# Nanobody design against a putative Tequintavirus endonuclease

Target, a putative endonuclease from Tequintavirus: MGKYKEMDYDLFNHYFYYDETSKTSLRWKVNKGRVRKDTVAGTYYSQGYYIVRLNKECYLVHRVVWLLLHGEIDSNLMIDHIDRNKLNNKGDNLRQVTQAENNKNRPSQYKKKVN

Starting nanobody, numbered sequentially along the chain: EVQLLESGGGLVQAGDSLRLSCAASGRTFSNYNMGWFRQAPGKEREFVAAINIIGSSTYYADSVKGRFTISRDNAKNTVYLQMNSLKPEDTAIYYCAASDGSYRRIAQGELGDTYWGQGTQVTVSS

In silico complex, binder last:
């Protein structure tokens, strides 16, 4: 069992695309309910990140961006912001941490489950 | 709706280097993963290299690993293939490809909508 829910590339690639002109670096690829195609995907979360909801789950936008750019994501490893700006999800600002770095981190005290 | 035009092919000697370019036209070049394929006479088209949307990850066929480098310049809407230490076995028509699927799946032939260039000939004499 990983630290995060496993994320299926094809599912996320159907609903989202990377766009550096978006303030979250993410946009909706299709209409979904009240959401319109090409609008900014993701909203501010009180812990200093952008999150997006899909299929009743909350996801960290930077993890969605990583998945879309790299085709896969390790559900056991964090994705970090290089410049320490948690809202800057441009692809060149993201890195997957090493296992050693990941092992030094304790579970967050988030008020709700986010992936 | 991306249109792709390859250039830079030619006749070279074994051991030489050559740089291919693929110019893209259309509004959404930066939304596509890019790849290079090649087809030798009498053979099926084969994967050469792929690069993701921002150029941060690349993938290569084993036969070219260490000799060829794919890169992209999104400001110029261009993808490149630097080919070093060329061998006669590299002789082929080289095609540029664009896909909104995963760049890894380009290598596996599991592409969504894929746009192809017309190709550029590379001939390596021994």
């Amino acid at each position: 069992m990983g630290k995060y829910k496993e994320m299926d590339y094809d599912l996320f690639n159907h609903y989202f695309y990377y766009d550096e002109t978006s303030k979250t670096s993410l946009r909706w690829k299709v209409n979904k309910g009240r959401v319109r195609k090409d609008t900014v995907a993701g909203t501010y979360y009180s812990q200093g990140y952008y999150i997006v909801r899909l299929n009743k789950e909350c996801y960290l936008v930077h993890r969605v961006v990583w998945l879309l750019l790299h085709g896969e994501i390790d559900s056991n490893l964090m994705i970090d912001h290089i410049d320490r700006n948690k809202l800057n999800n441009k692809g060149d600002n993201l890195r997957q941490v090493t296992q050693a770095e990941n092992n030094k981190n304790r579970p967050s005290q988030y008020k709700k489950k986010v992936n | 709706e991306v249109q792709l035009l390859e250039s830079g092919g030619g006749l070279v000697q074994a051991g030489d280097s050559l740089r291919l370019s693929c110019a893209a036209s259309g509004r959404t070049f930066s939304n596509y993963n890019m790849g290079w394929f090649r087809q030798a006479p009498g053979k099926e088209r084969e994967f050469v290299a792929a690069i993701n949307i921002i150029g941060s990850s690349t993938y290569y066929a084993d036969s070219v690993k260490g000799r060829f480098t794919i890169s992209r310049d999104n400001a110029k809407n261009t993808v490149y293939l630097q080919m070093n230490s060329l061998k006669p076995e590299d002789t082929a028509i080289y095609y540029c490809a664009a896909s909104d699927g995963s760049y890894r799946r380009i290598a596996q032939g599991e592409l969504g909508d894929t746009y192809w260039g017309q190709g550029t000939q590379v001939t390596v004499s021994s």

All structures and binding changes here were predicted by computer, not measured.

Mutant 1. The I54Y/R104K variant looked like a worse predicted binder than the current lead, the starting nanobody. I54 in CDR2 had rested against target Y18, L69 and G91, while R104 in CDR3 formed a salt bridge with target E72. The mutant could not be placed reliably, so its contacts were unknown.

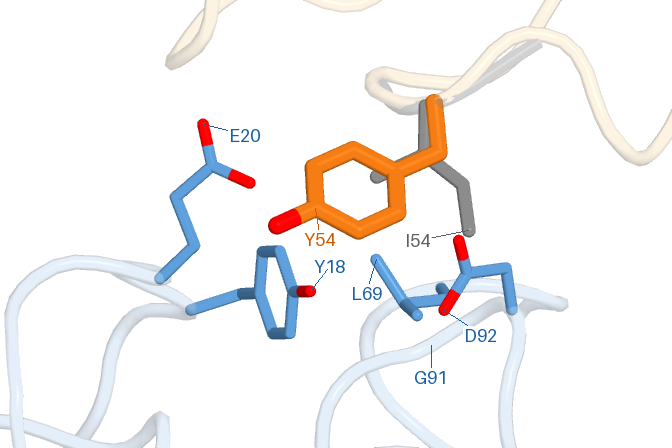
I54Y overlaid on the earlier pose near target Y18, L69 and G91, with the old side chain gray, the new one orange and target residues blue. The close-ups each come from a single predicted structure, whose polar contacts are dashed; the text counts only contacts that most of the models share.

Mutant 2. With N52S, I54F and S56Y in CDR2, the current lead was expected to remain the better binder. N52 had hydrogen-bonded to the target's L69 backbone, and S56 had grazed target H70. No dependable pose emerged; serine may have been too short, or the rings too bulky.

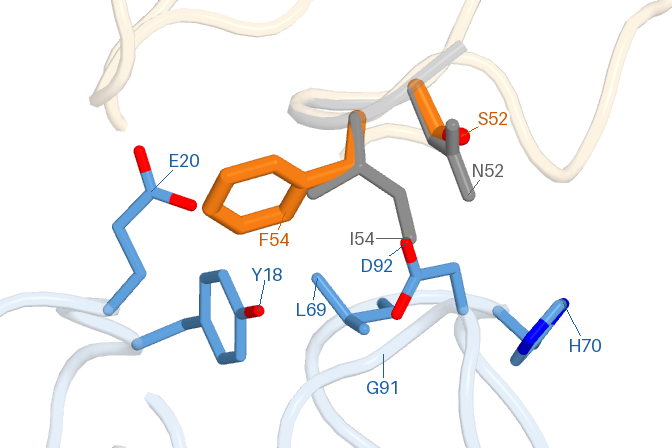
I54F and N52S overlaid on the earlier pose near target Y18, L69 and H70.

Mutant 3. Versus the current lead, N52Y/D100L/R104G was predicted to be the weaker binder. D100 in CDR3 had bonded through its backbone to target N13. The new pose was uncertain, but glycine at 104 could not have kept the salt bridge to target E72.

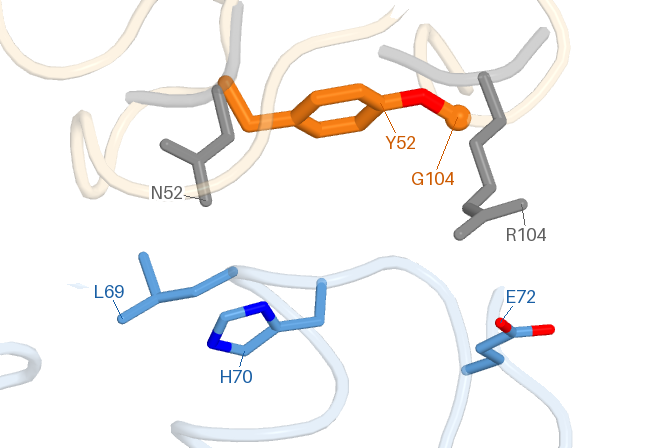
N52Y and R104G overlaid on the earlier pose near target L69, H70 and E72.

Mutant 4. Carrying I54F, Y103H and R105G, the nanobody bound worse than the current lead in the model. In CDR3, Y103 had leaned on target H70 and R105 had paired with target D10. Losing that charge pair was a possible cause, though the complex was too uncertain to tell.

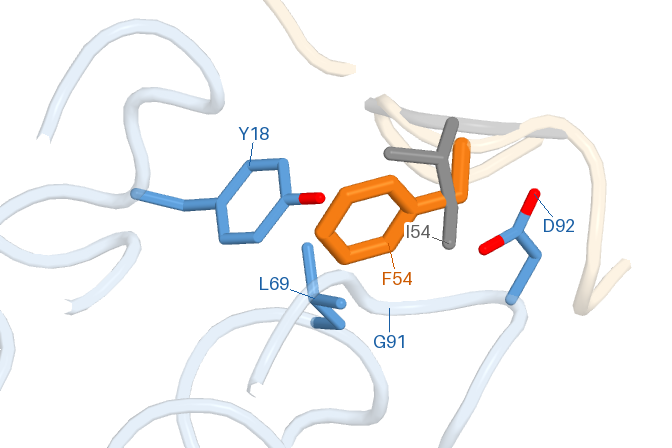
I54F overlaid on the earlier pose near target Y18, L69 and G91.

Mutant 5. According to the prediction, N31I, G101T and Y103L made the nanobody worse at holding the target. N31 in CDR1 had only brushed target Y17 and Y18, and G101 in CDR3 had brushed Y9 and N13. Without a trustworthy pose, contacts could not explain the decline.

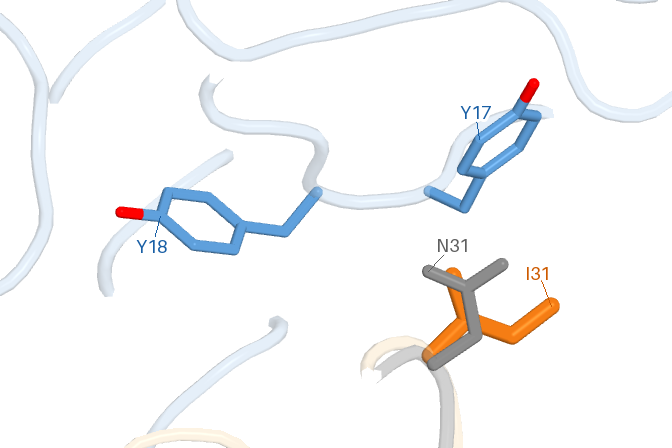
N31I beside target Y17 and Y18.

Mutant 6. The I54V/R105P variant looked weaker than the current lead in the prediction, and its placement was unresolved. Valine offered less surface to the target's Y18/L69 patch, and proline had no charge to pair with target D10.

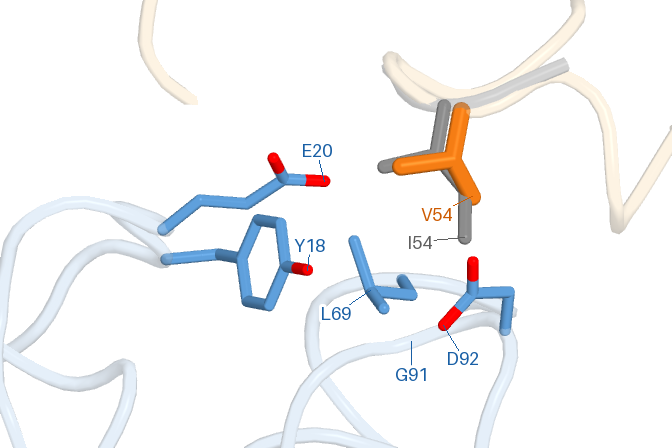
I54V beside target Y18, L69 and G91.

Mutant 7. With N31R and S102N, the current lead was predicted to be far outperformed. R31 lay against target Y17. In CDR3, N102 kept serine's packing and backbone hydrogen bond with target Y9, and its longer amide side chain also reached G71, touching it and bonding to its backbone. Binder R104 gained a bond to the H70 backbone and contact with G71. This mutant became the current lead.

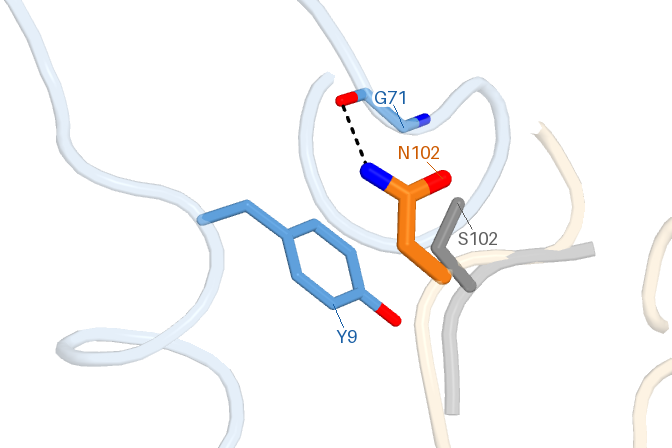
S102N beside target Y9 and G71.

Mutant 8. Versus the current lead, N52I/D100Q/L111N was computed to be a much weaker binder. L111 in CDR3 had made no lasting target contact. No reliable pose was found, but isoleucine's side chain could not have replaced the N52 hydrogen bond to target L69.

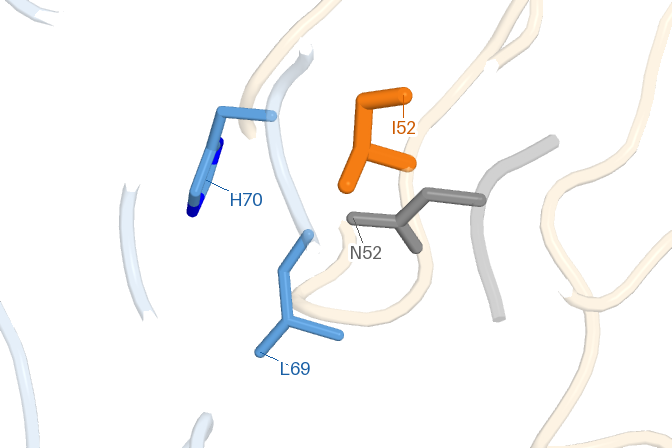
N52I beside target L69 and H70.

Mutant 9. Carrying I53P and R104K, the nanobody was predicted to bind worse than the current lead. P53 in CDR2 sat against target L69 as isoleucine had. K104 kept the E72 salt bridge but lost arginine's H70 backbone bond and packing against G71 and E72. Binder G101 lost a backbone bond to Y9, and N102 its packing on G71. These losses apparently outweighed a new salt bridge from binder D100 to target K29.

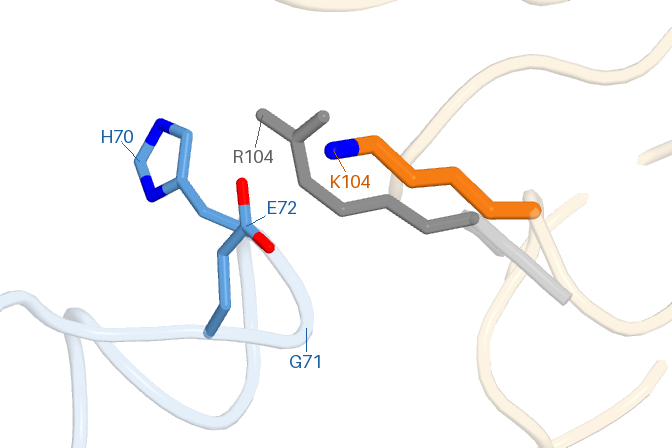
R104K beside target H70, G71 and E72.

Mutant 10. According to the prediction, I53P, S57G and G101Q made the nanobody better at holding the target. P53 stayed against target L69, and G57 gave up a marginal contact with H70. Q101 hydrogen-bonded to Y9, which glycine had bound through its backbone. Binder N102 traded its G71 bond for bonds to the L68 and L69 backbone, and D100 paired with K29. These gains seemingly outweighed lost packing by binder Y103 and R104, and all three swaps entered the current lead.

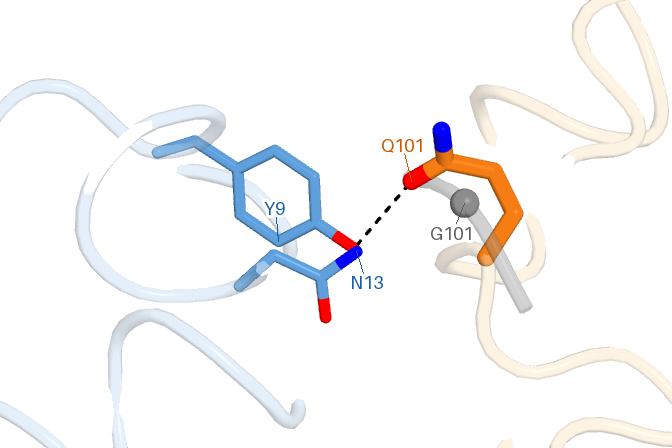
G101Q beside target Y9 and N13.

Mutant 11. The R31S/D100K/R104T variant looked like a far worse predicted binder than the current lead. S31 lost the Y17 contact and T104 the E72 salt bridge. K100 lay against target Y17, without aspartate's links to N13 and K29; the like charge of K29 may have repelled it. The nanobody shifted, and its I54 came off target L69.

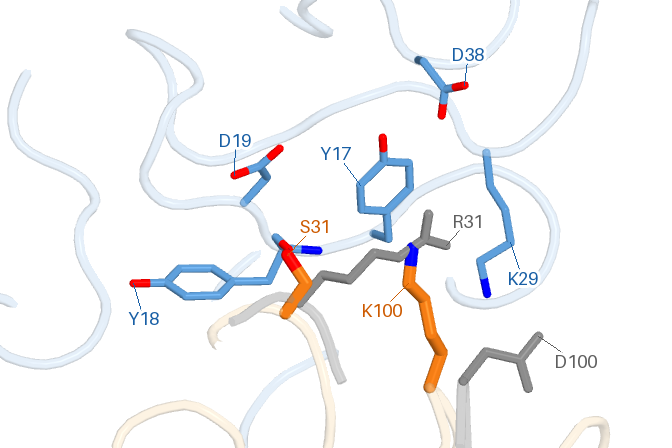
D100K and R31S near target Y17, Y18, D19 and K29.

Mutant 12. With R31F and R105N, the current lead was expected to remain by far the better binder. F31 still touched target Y17, but the short, neutral N105 gave up arginine's D10 salt bridge and Y9 packing, the likelier cause. The binder's D100 and Q101 also lost their bonds to K29 and Y9, although R104 gained packing against E72.

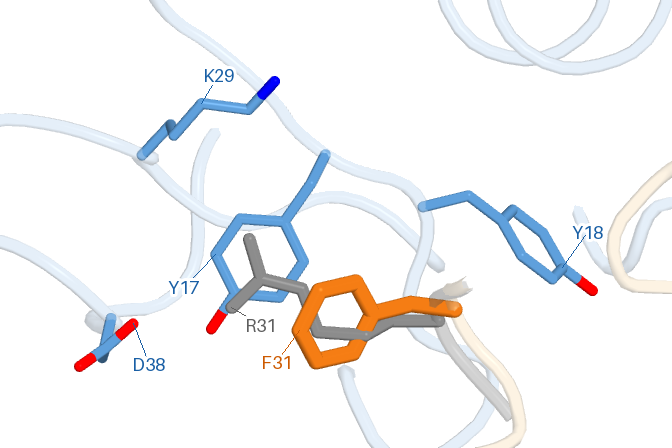
R31F near target Y17, Y18 and K29.

Mutant 13. Versus the current lead, R31I/R104K was predicted to be the stronger binder. I31 kept the contact with target Y17 and added D19. K104 retained the E72 salt bridge and gained a bond to the H70 backbone. Both swaps entered the current lead. Each had appeared in some form in a weaker mutant, suggesting that their value depended on the other residues present.

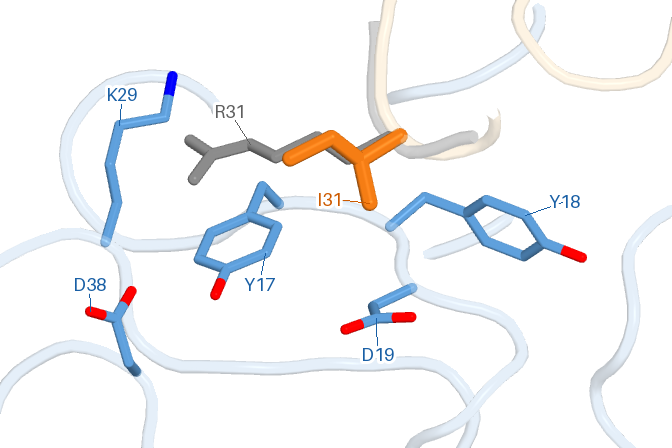
R31I near target Y17, Y18 and D19.

Mutant 14. Carrying N52S and S56T, the nanobody bound far worse than the current lead in the model. S52 lost the hydrogen bond to target L69, probably for lack of reach, and T56 lost serine's faint contact with H70. Binder E110 also came close to target D10, an unfavorable pairing of negative charges.

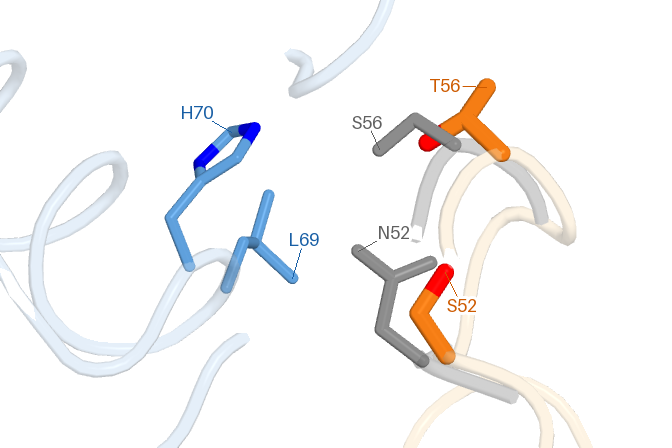
N52S and S56T near target L69 and H70.

Mutant 15. According to the prediction, S99G and N102P made the nanobody much worse at holding the target. Position 99 in CDR3 made no stable contact either way. P102 still packed against target Y9 and G71, but proline has no hydrogen-bond donor, and the bonds to Y9, L68 and L69 vanished. Binder Q101 and K104 also lost their bonds to Y9 and H70.

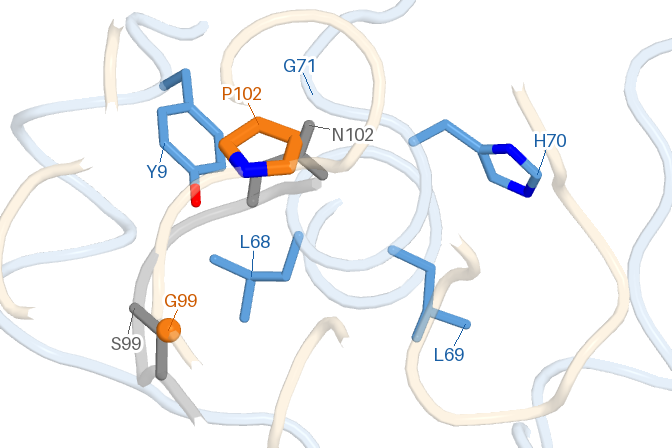
N102P and S99G near target Y9, L68, L69 and G71.

Mutant 13 was the best design overall, with a confidently modelled interface and far better predicted binding than the start. It carried N31I, I53P, S57G, G101Q, S102N and R104K.

Final sequence: EVQLLESGGGLVQAGDSLRLSCAASGRTFSIYNMGWFRQAPGKEREFVAAINPIGSGTYYADSVKGRFTISRDNAKNTVYLQMNSLKPEDTAIYYCAASDQNYKRIAQGELGDTYWGQGTQVTVSS

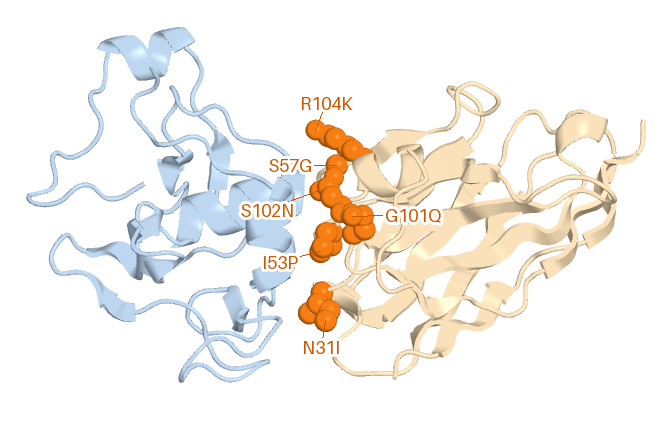
The final complex, with the target pale blue, the nanobody pale orange and changed side chains as orange spheres.

No swap was tested alone, so preferences at single positions were inferred. The predictions favored hydrogen bonds to the target's backbone around L68 to H70, supplied by the binder's N52, N102 and K104, with Q101 and N102 also holding target Y9. They favored complementary charges as well: aspartate at binder position 100 opposite K29, lysine or arginine at 104 opposite E72, and arginine at 105 opposite D10. Nonpolar side chains supplied packing, with binder I31 against target Y17 and D19, P53 against L69, and I54 against Y18, L69 and G91. The predictions argued against proline at 102, removing or reversing those three charges, and replacing N52. Every mutant that changed I54 also fared worse, though none gave a pose that showed why.